Mutating a nanobody against a Paraburkholderia DUF7673 protein

The target is a DUF7673 domain-containing protein from Paraburkholderia: MSTHDPFAAFMNKVLRGYPHNQSLIDEGRVALRRLYEFALGDTGESCVIAMVLLGLYDATRFPLPVQELRMLDRTLIDDVLRVLRMDLLAGSANIHHYFWGGEKIFEHLAKFWDFGE

The starting binder is a nanobody, numbered sequentially along its chain: DVQLVESGGGLVQAGGSLRVSCAASGRGLDVYATGWFRQAPGKEREFVAAISLSDGSTYYADSVKGRFTISRDSAKNTVYLQMNSLKPEDTAVYYCAATLTSSISGWSREKVYIYWGQGTQVTVSS

Folding the sequences together gives this model.
């Protein structure tokens, strides 16, 4: 940090002290892998998880109807929340960049469910 | 990018044996399982066998149980399909493929497989 602005210095101190960014990323990546594996299933919950992942990937092509999350059991909801915390609070990259070759991975998921065009 | 390369195909007499190999290379997600599919001329591609790269669990199509054995060598990132008691109906192009799913019931489903090799020809003469 190379600023002389006291407010910016204060905000950097607060953000530097935010103790769980790397923990959010670590947990989120593991949760993302679990959710992707689950999304390759054939249940209604698998379809909702696919919508969540694709909605984070490209919201224009894959809008997420948020009320659909109500059908997910607790374990799936916990993983969705871990991915959302990673993506929204700690992540500095689009969700597909957390996987090597991630665009191929997410486009395969779209084809699997025949979503989009 | 993950690449899968099959090798070991060829011509063999009925009743003979052949081993095909699937070597993985490149960068990508650690896949959970590697499977073999085959496609005979004029037929749809069908599941043959799969193996977990995590715990070594295997799953076989009924048509090959007892004759084919799938195995892995994690040091070489290679999966093998040992084919014994070969029949003319085993003639096909054999493809290896990789999936992220840990669900054994899904391993026979072609569409769960993300990465695919280019195939190796196996011909069994009568």
């Amino acid at each position: 940090m190379s600023t002389h602005d006291p407010f910016a210095a204060f905000m950097n101190k607060v953000l530097r002290g935010y103790p769980h960014n790397q923990s959010l990323i670590d947990e989120g990546r593991v949760a993302l892998r679990r959710l992707y594996e689950f999304a390759l299933g054939d249940t209604g919950e698998s379809c909702v998880i696919a919508m969540v992942l694709l909605g984070l990937y490209d919201a224009t092509r894959f809008p997420l109807p948020v009320q659909e999350l109500r059908m997910l059991d607790r374990t799936l909801i916990d993983d969705v929340l871990r991915v959302l915390r990673m993506d929204l609070l700690a992540g500095s990259a689009n969700i597909h960049h957390y996987f090597w070759g991630g665009e191929k991975i997410f486009e395969h998921l779209a084809k699997f469910w025949d979503f989009g065009e | 990018d993950v690449q899968l390369v099959e090798s070991g195909g060829g011509l063999v007499q009925a009743g003979g044996s052949l081993r095909v190999s699937c070597a993985a290379s490149g960068r990508g997600l650690d896949v959970y399982a590697t499977g073999w599919f085959r496609q005979a001329p004029g037929k749809e591609r069908e599941f043959v066998a799969a193996i977990s790269l995590s715990d070594g669990s295997t799953y076989y199509a009924d048509s090959v149980k007892g004759r084919f054995t799938i195995s892995r060598d994690s040091a070489k990132n290679t999966v093998y399909l040992q084919m014994n008691s070969l029949k003319p109906e085993d003639t096909a192009v054999y493809y290896c493929a990789a999936t992220l799913t840990s669900s054994i019931s899904g391993w026979s489903r072609e569409k769960v497989y993300i990465y695919w090799g280019q195939g190796t020809q196996v011909t069994v003469s009568s």

All structures and binding outcomes described here are computed predictions, not measurements.

The V112I variant should bind the target less tightly than the starting design. V112, in the binder's CDR3 loop, rests against target F112. Isoleucine adds just one methylene group, yet the variant cannot be placed reliably on the target, which suggests little tolerance for extra bulk here. Valine stays.

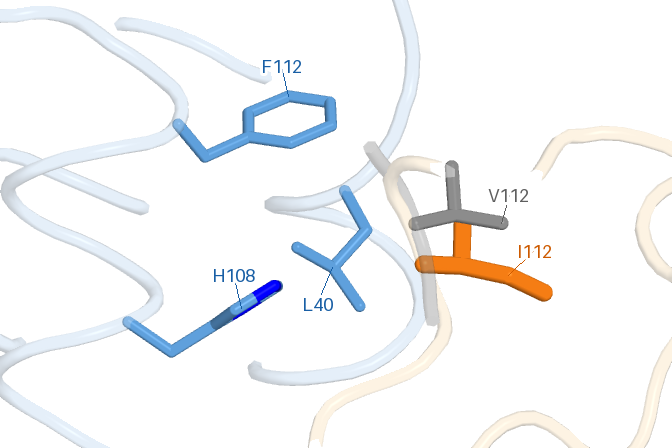
V112I beside target L40, H108 and F112, with the old side chain gray, the new one orange and target residues blue. Only one of the repeated predictions is pictured each time, with dashes for its possible hydrogen bonds; the text follows the consensus of the predictions, so the two can differ.

Set against the starting design, the S102E variant is predicted to bind far more weakly. S102 in CDR3 makes a hydrogen bond to target E37, and with glutamate no convincing complex emerges. Two neighboring negative charges may be hard to accommodate in this version of the loop. The mutation is set aside.

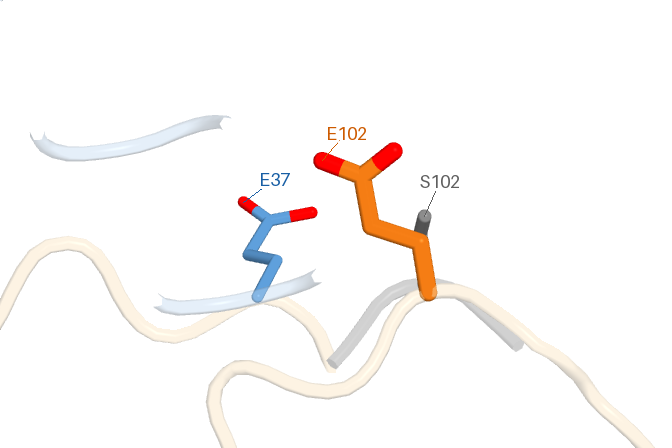
S102E near target E37, with the variant laid onto the earlier design's pose.

For S103N, predicted binding is about steady. Neither serine nor asparagine at this CDR3 position keeps a consistent contact with the target. Elsewhere, binder Y32 and the backbone of S102 gain contacts with target E37, while binder L100 loses its packing against target R33. These shifts may cancel out, and the starting design remains the best design so far.

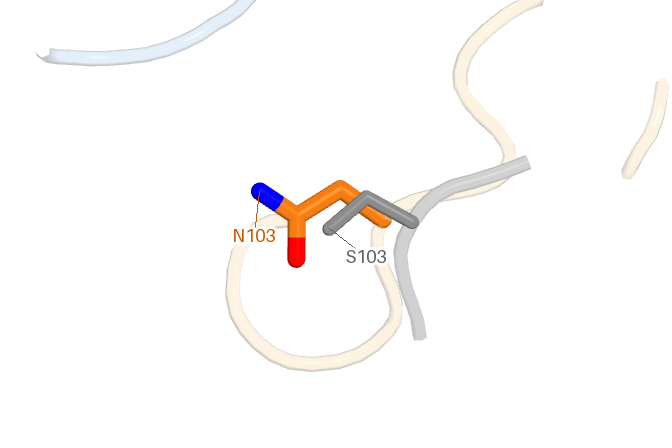
S103N, with no target residue close enough to be drawn.

Should G28K/S102G/Y113F be adopted, the target is expected to be held far more weakly. Beforehand, G28 in CDR1 grazes target W100, binder S102 bonds to target E37, and the backbone of binder Y113 bonds to target H108. The variant adds a positive charge, removes two hydroxyl groups and has no dependable binding geometry. No single mutation can be blamed, and none is kept.

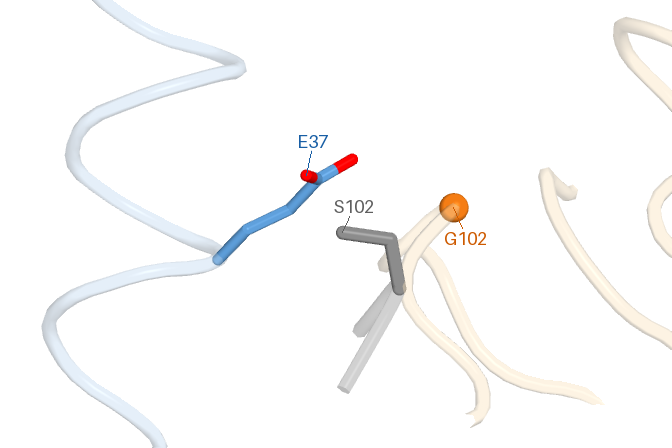
S102G beside target E37.

The K111F variant should bind far less tightly than the best design so far. K111 in CDR3 lies against target F112 and makes a backbone hydrogen bond to target H108. Phenylalanine could in principle pair with the target's aromatic ring, but the modelled complex becomes uncertain. A rigid ring may not fit where the flexible, charged lysine does, and lysine is retained.

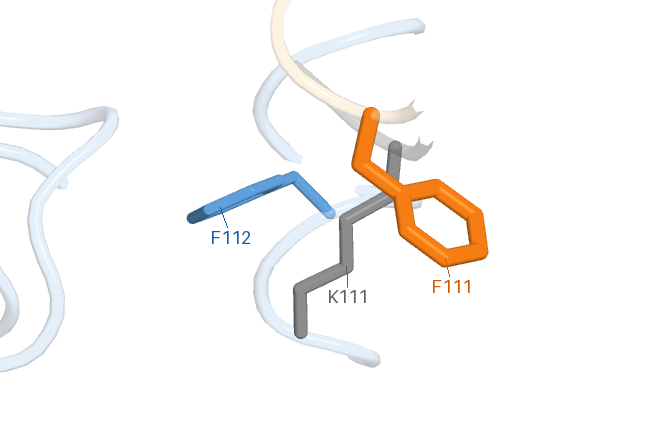
K111F beside target F112.

Compared with the best design so far, T101V/S102E/I114V is predicted to bind tighter. All three positions lie in CDR3. T101 only brushes target E37 and L40, whereas V101 packs against E37. Binder E102 replaces the serine's hydrogen bond to E37 with one from its backbone and forms a salt bridge with target R33. Binder I114 touches target Y36, I105 and H108, while the smaller V114 meets K104 and H108.

The effects reach CDR1, where D30 gains a salt bridge to target R33, packing against target F99 and a hydrogen bond to the backbone of target W100. In exchange, binder L29, L100 and V112 lose their packing against target F99, R33 and F112, respectively. Since S102E alone is strongly unfavorable, one or both valines probably let the loop settle where glutamate can reach the arginine. The three mutations are carried forward together.

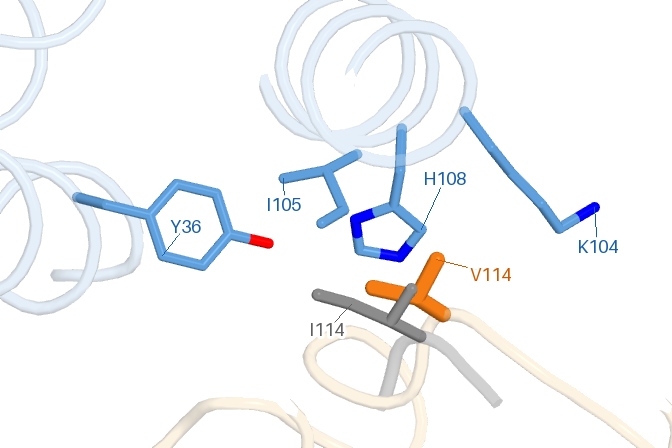
I114V among target Y36, K104, I105 and H108.

For G28L, predicted binding is higher. Neither residue at this CDR1 position holds a lasting contact with the target, so the contacts do not explain the gain. Glycine allows unusual backbone freedom, and leucine may help by restraining the loop. G28L joins T101V/S102E/I114V in the best design so far.

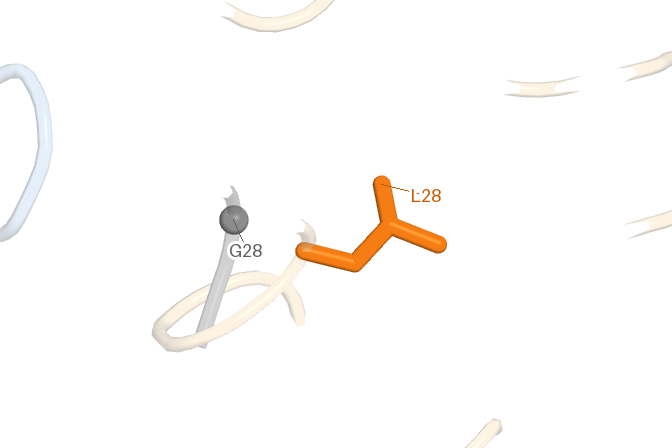
G28L, with no target residue near enough to be shown.

With V114Y, the target is expected to be held far more weakly. In the best design so far, binder V114 nestles against K104, I105 and H108 on a target helix. Tyrosine leaves the binder without a reliable placement, plausibly because its ring is too large for a site that accepts valine or isoleucine. V114 is kept.

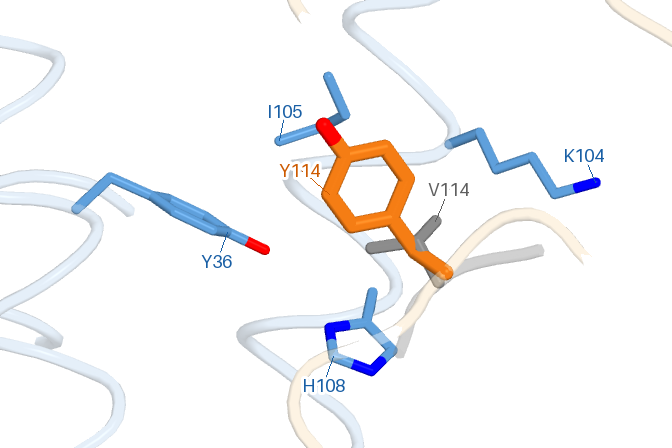
V114Y among target Y36, K104, I105 and H108.

The S103T variant should bind about as well as the best design so far. Binder S103 now makes hydrogen bonds to target E37 through both its backbone and its side chain. Threonine also carries a hydroxyl and preserves this arrangement, while its added methyl group brings no evident benefit. Serine stays.

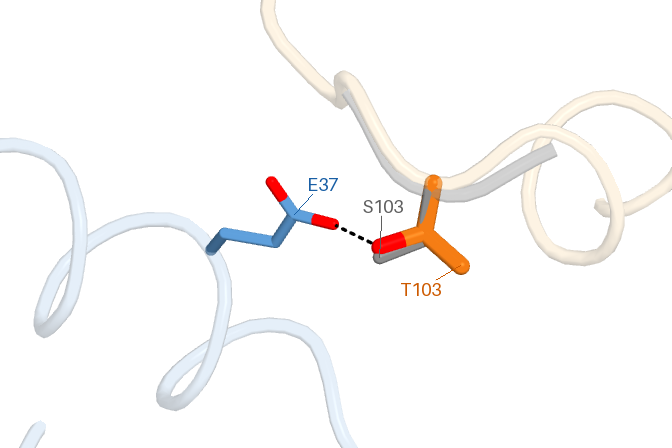
S103T beside target E37.

Against the best design so far, L29P/L100D/R109L is predicted to bind far more weakly. Binder L29 normally leans on target W100, and R109 in CDR3 bonds to the backbone of target L40. Binder L100 sits against target Y36, F99 and I105, with its backbone bonded to R33. The variant yields no trustworthy complex and is dropped. Placing aspartate in a hydrophobic patch is a likely cost, although the proline or the lost arginine could matter too.

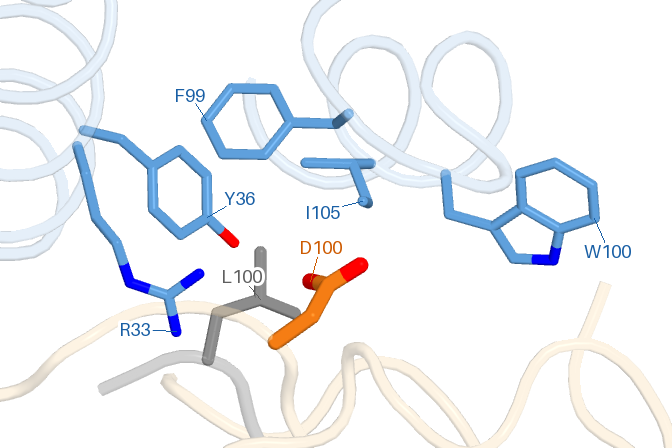
L100D among target R33, Y36, F99, W100 and I105, with the variant laid onto the earlier design's pose.

For L29Y/Y32F/L100F, predicted binding is much lower. In CDR1, Y29 keeps the contact with target W100 and adds target P6, and F32 packs against target R33, which Y32 only skims. However, binder F100 retains just target Y36 and I105, losing the leucine's contact with F99 and its backbone bond to R33. Binder E102 also loses its salt bridge. The new aromatic packing apparently cannot repay the lost polar bonds to R33, and the variant is discarded.

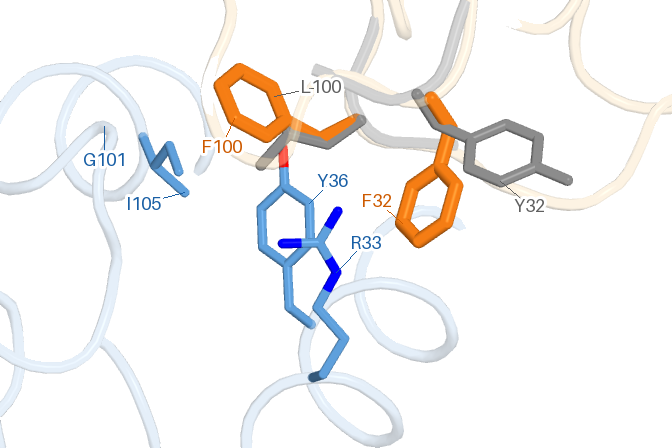
L100F and Y32F near target R33, Y36, G101 and I105, with the old binder laid onto the new pose.

Should L100F/V112A/V114K be adopted, the modelled hold on the target becomes far weaker. These CDR3 positions all supply nonpolar packing: L100 against target Y36, F99 and I105, V112 now against target L40, and V114 against target K104, I105 and H108. No clear binding arrangement survives. Added bulk, lost packing and a positive charge near target K104 could each contribute, and none of the mutations is kept.

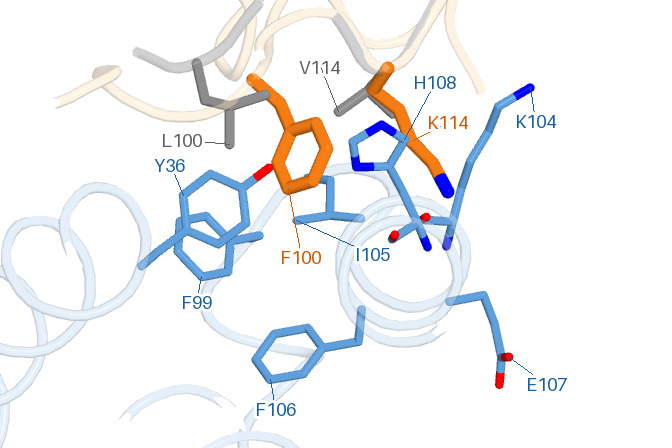
L100F and V114K near target Y36, F99, K104, I105 and H108, with the variant laid onto the earlier design's pose.

The Y32Q/T34I/S103N variant should bind far less tightly than the best design so far. Binder position 32 still only grazes target R33, and position 34 has no steady contact before or after. Binder N103 keeps the backbone bond to target E37 but loses the side-chain bond, and the salt bridge from binder E102 to target R33 disappears. S103N is about neutral in the starting design but may cost more now that serine has a partner. Its share cannot be separated from the others, and all three are rejected.

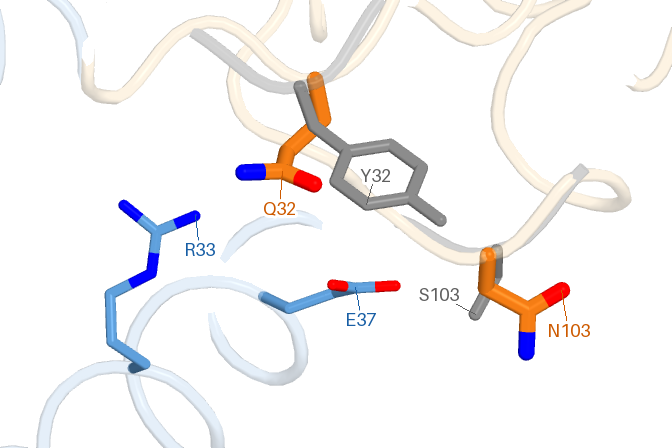
S103N and Y32Q near target R33 and E37.

When V112I is made in the best design so far, the variant is predicted to bind more weakly. Isoleucine touches target L40 just as valine does, but binder E102 loses its salt bridge to target R33. The larger side chain may shift CDR3 enough to disturb a contact elsewhere in the loop. Valine is thus preferred in both backgrounds and stays.

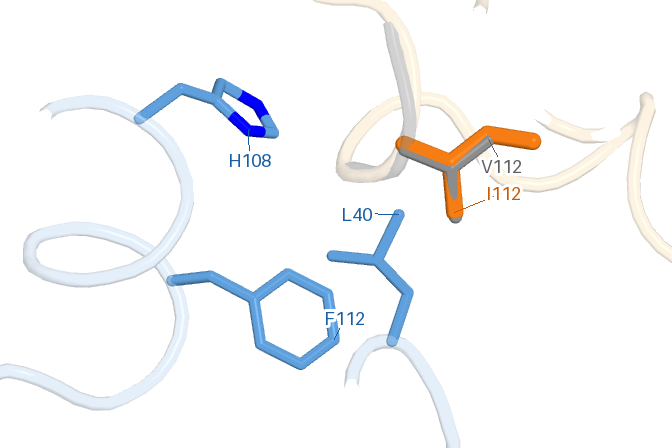
V112I beside target L40, H108 and F112.

For Y113N, predicted binding is much lower. Y113 in CDR3 bonds to target H108 through its backbone, which asparagine could also do, yet the variant finds no reliable position on the target. That contact alone does not explain the loss. The tyrosine side chain may support the loop's shape, and it is retained.

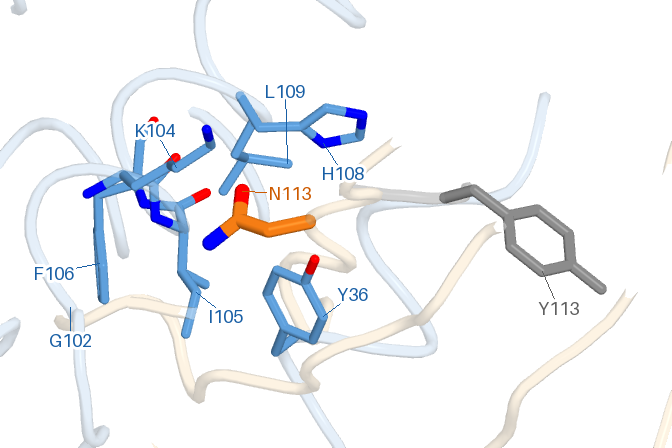
Y113N near target Y36, K104, I105 and H108, with the variant laid onto the earlier design's pose.

With Y113H, the target is expected to be held far more weakly. Histidine preserves an aromatic ring, but the complex is again too uncertain to show whether the backbone bond to target H108 survives. A smaller, more polar ring seems unable to stand in for tyrosine, so Y113 remains.

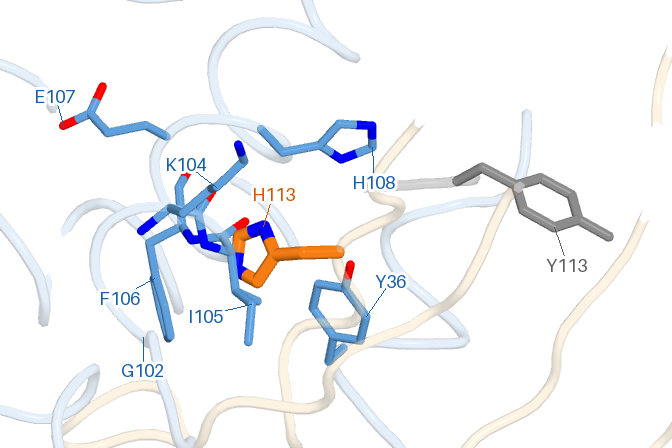
Y113H near target Y36, K104, I105 and H108, with the variant laid onto the earlier design's pose.

The L100M/V114I/Y115L variant should bind far less tightly than the best design so far. Binder M100 reproduces the leucine's contacts with target R33, Y36, F99 and I105. Farther along CDR3, I114 keeps target H108 but loses K104 and I105, and L115 scarcely reaches target K104, against which Y115 packs. Poorer packing along this helix is a reasonable explanation, though no mutation is isolated. The variant is not adopted.

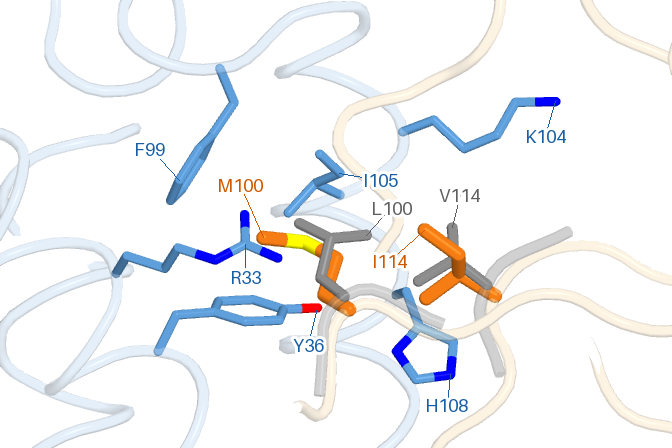
L100M and V114I among target R33, Y36, F99, K104, I105 and H108.

The best design overall carries G28L/T101V/S102E/I114V. It is predicted to bind far better than the starting design, with moderate confidence in the modelled interface.

Its sequence is: DVQLVESGGGLVQAGGSLRVSCAASGRLLDVYATGWFRQAPGKEREFVAAISLSDGSTYYADSVKGRFTISRDSAKNTVYLQMNSLKPEDTAVYYCAATLVESISGWSREKVYVYWGQGTQVTVSS

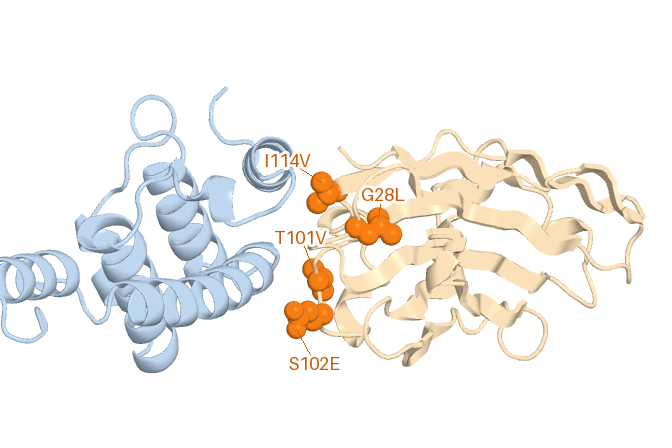
The whole final complex, with the target pale blue, the binder pale orange and the side chains that differ from the start as orange spheres.

The predictions favor a binder that combines polar bonds around target R33 and E37 with closely fitted packing nearby. Acidic side chains at binder positions 30 and 102 pair with R33, although E102 lies close to the like-charged E37 and is favored only in the company of V101 and V114. A small hydroxyl side chain, serine or threonine, suits binder position 103, where it bonds to E37.

For packing, the predictions favor leucine at binder position 100 against target Y36, F99 and I105, and compact valines at 112 and 114 against target L40 and the helix bearing K104 and H108. Binder K111, Y113 and Y115 line that helix and are best preserved, even where the contact runs through the backbone. In CDR1, R27 and L29 cover target W100, and leucine is preferred to glycine at 28 despite making no steady contact. The changes to avoid are extra bulk at binder positions 112 and 114, phenylalanine at 111, smaller polar residues at 113, and combinations that put a charge or a ring at 100 or break the salt bridge between binder E102 and target R33.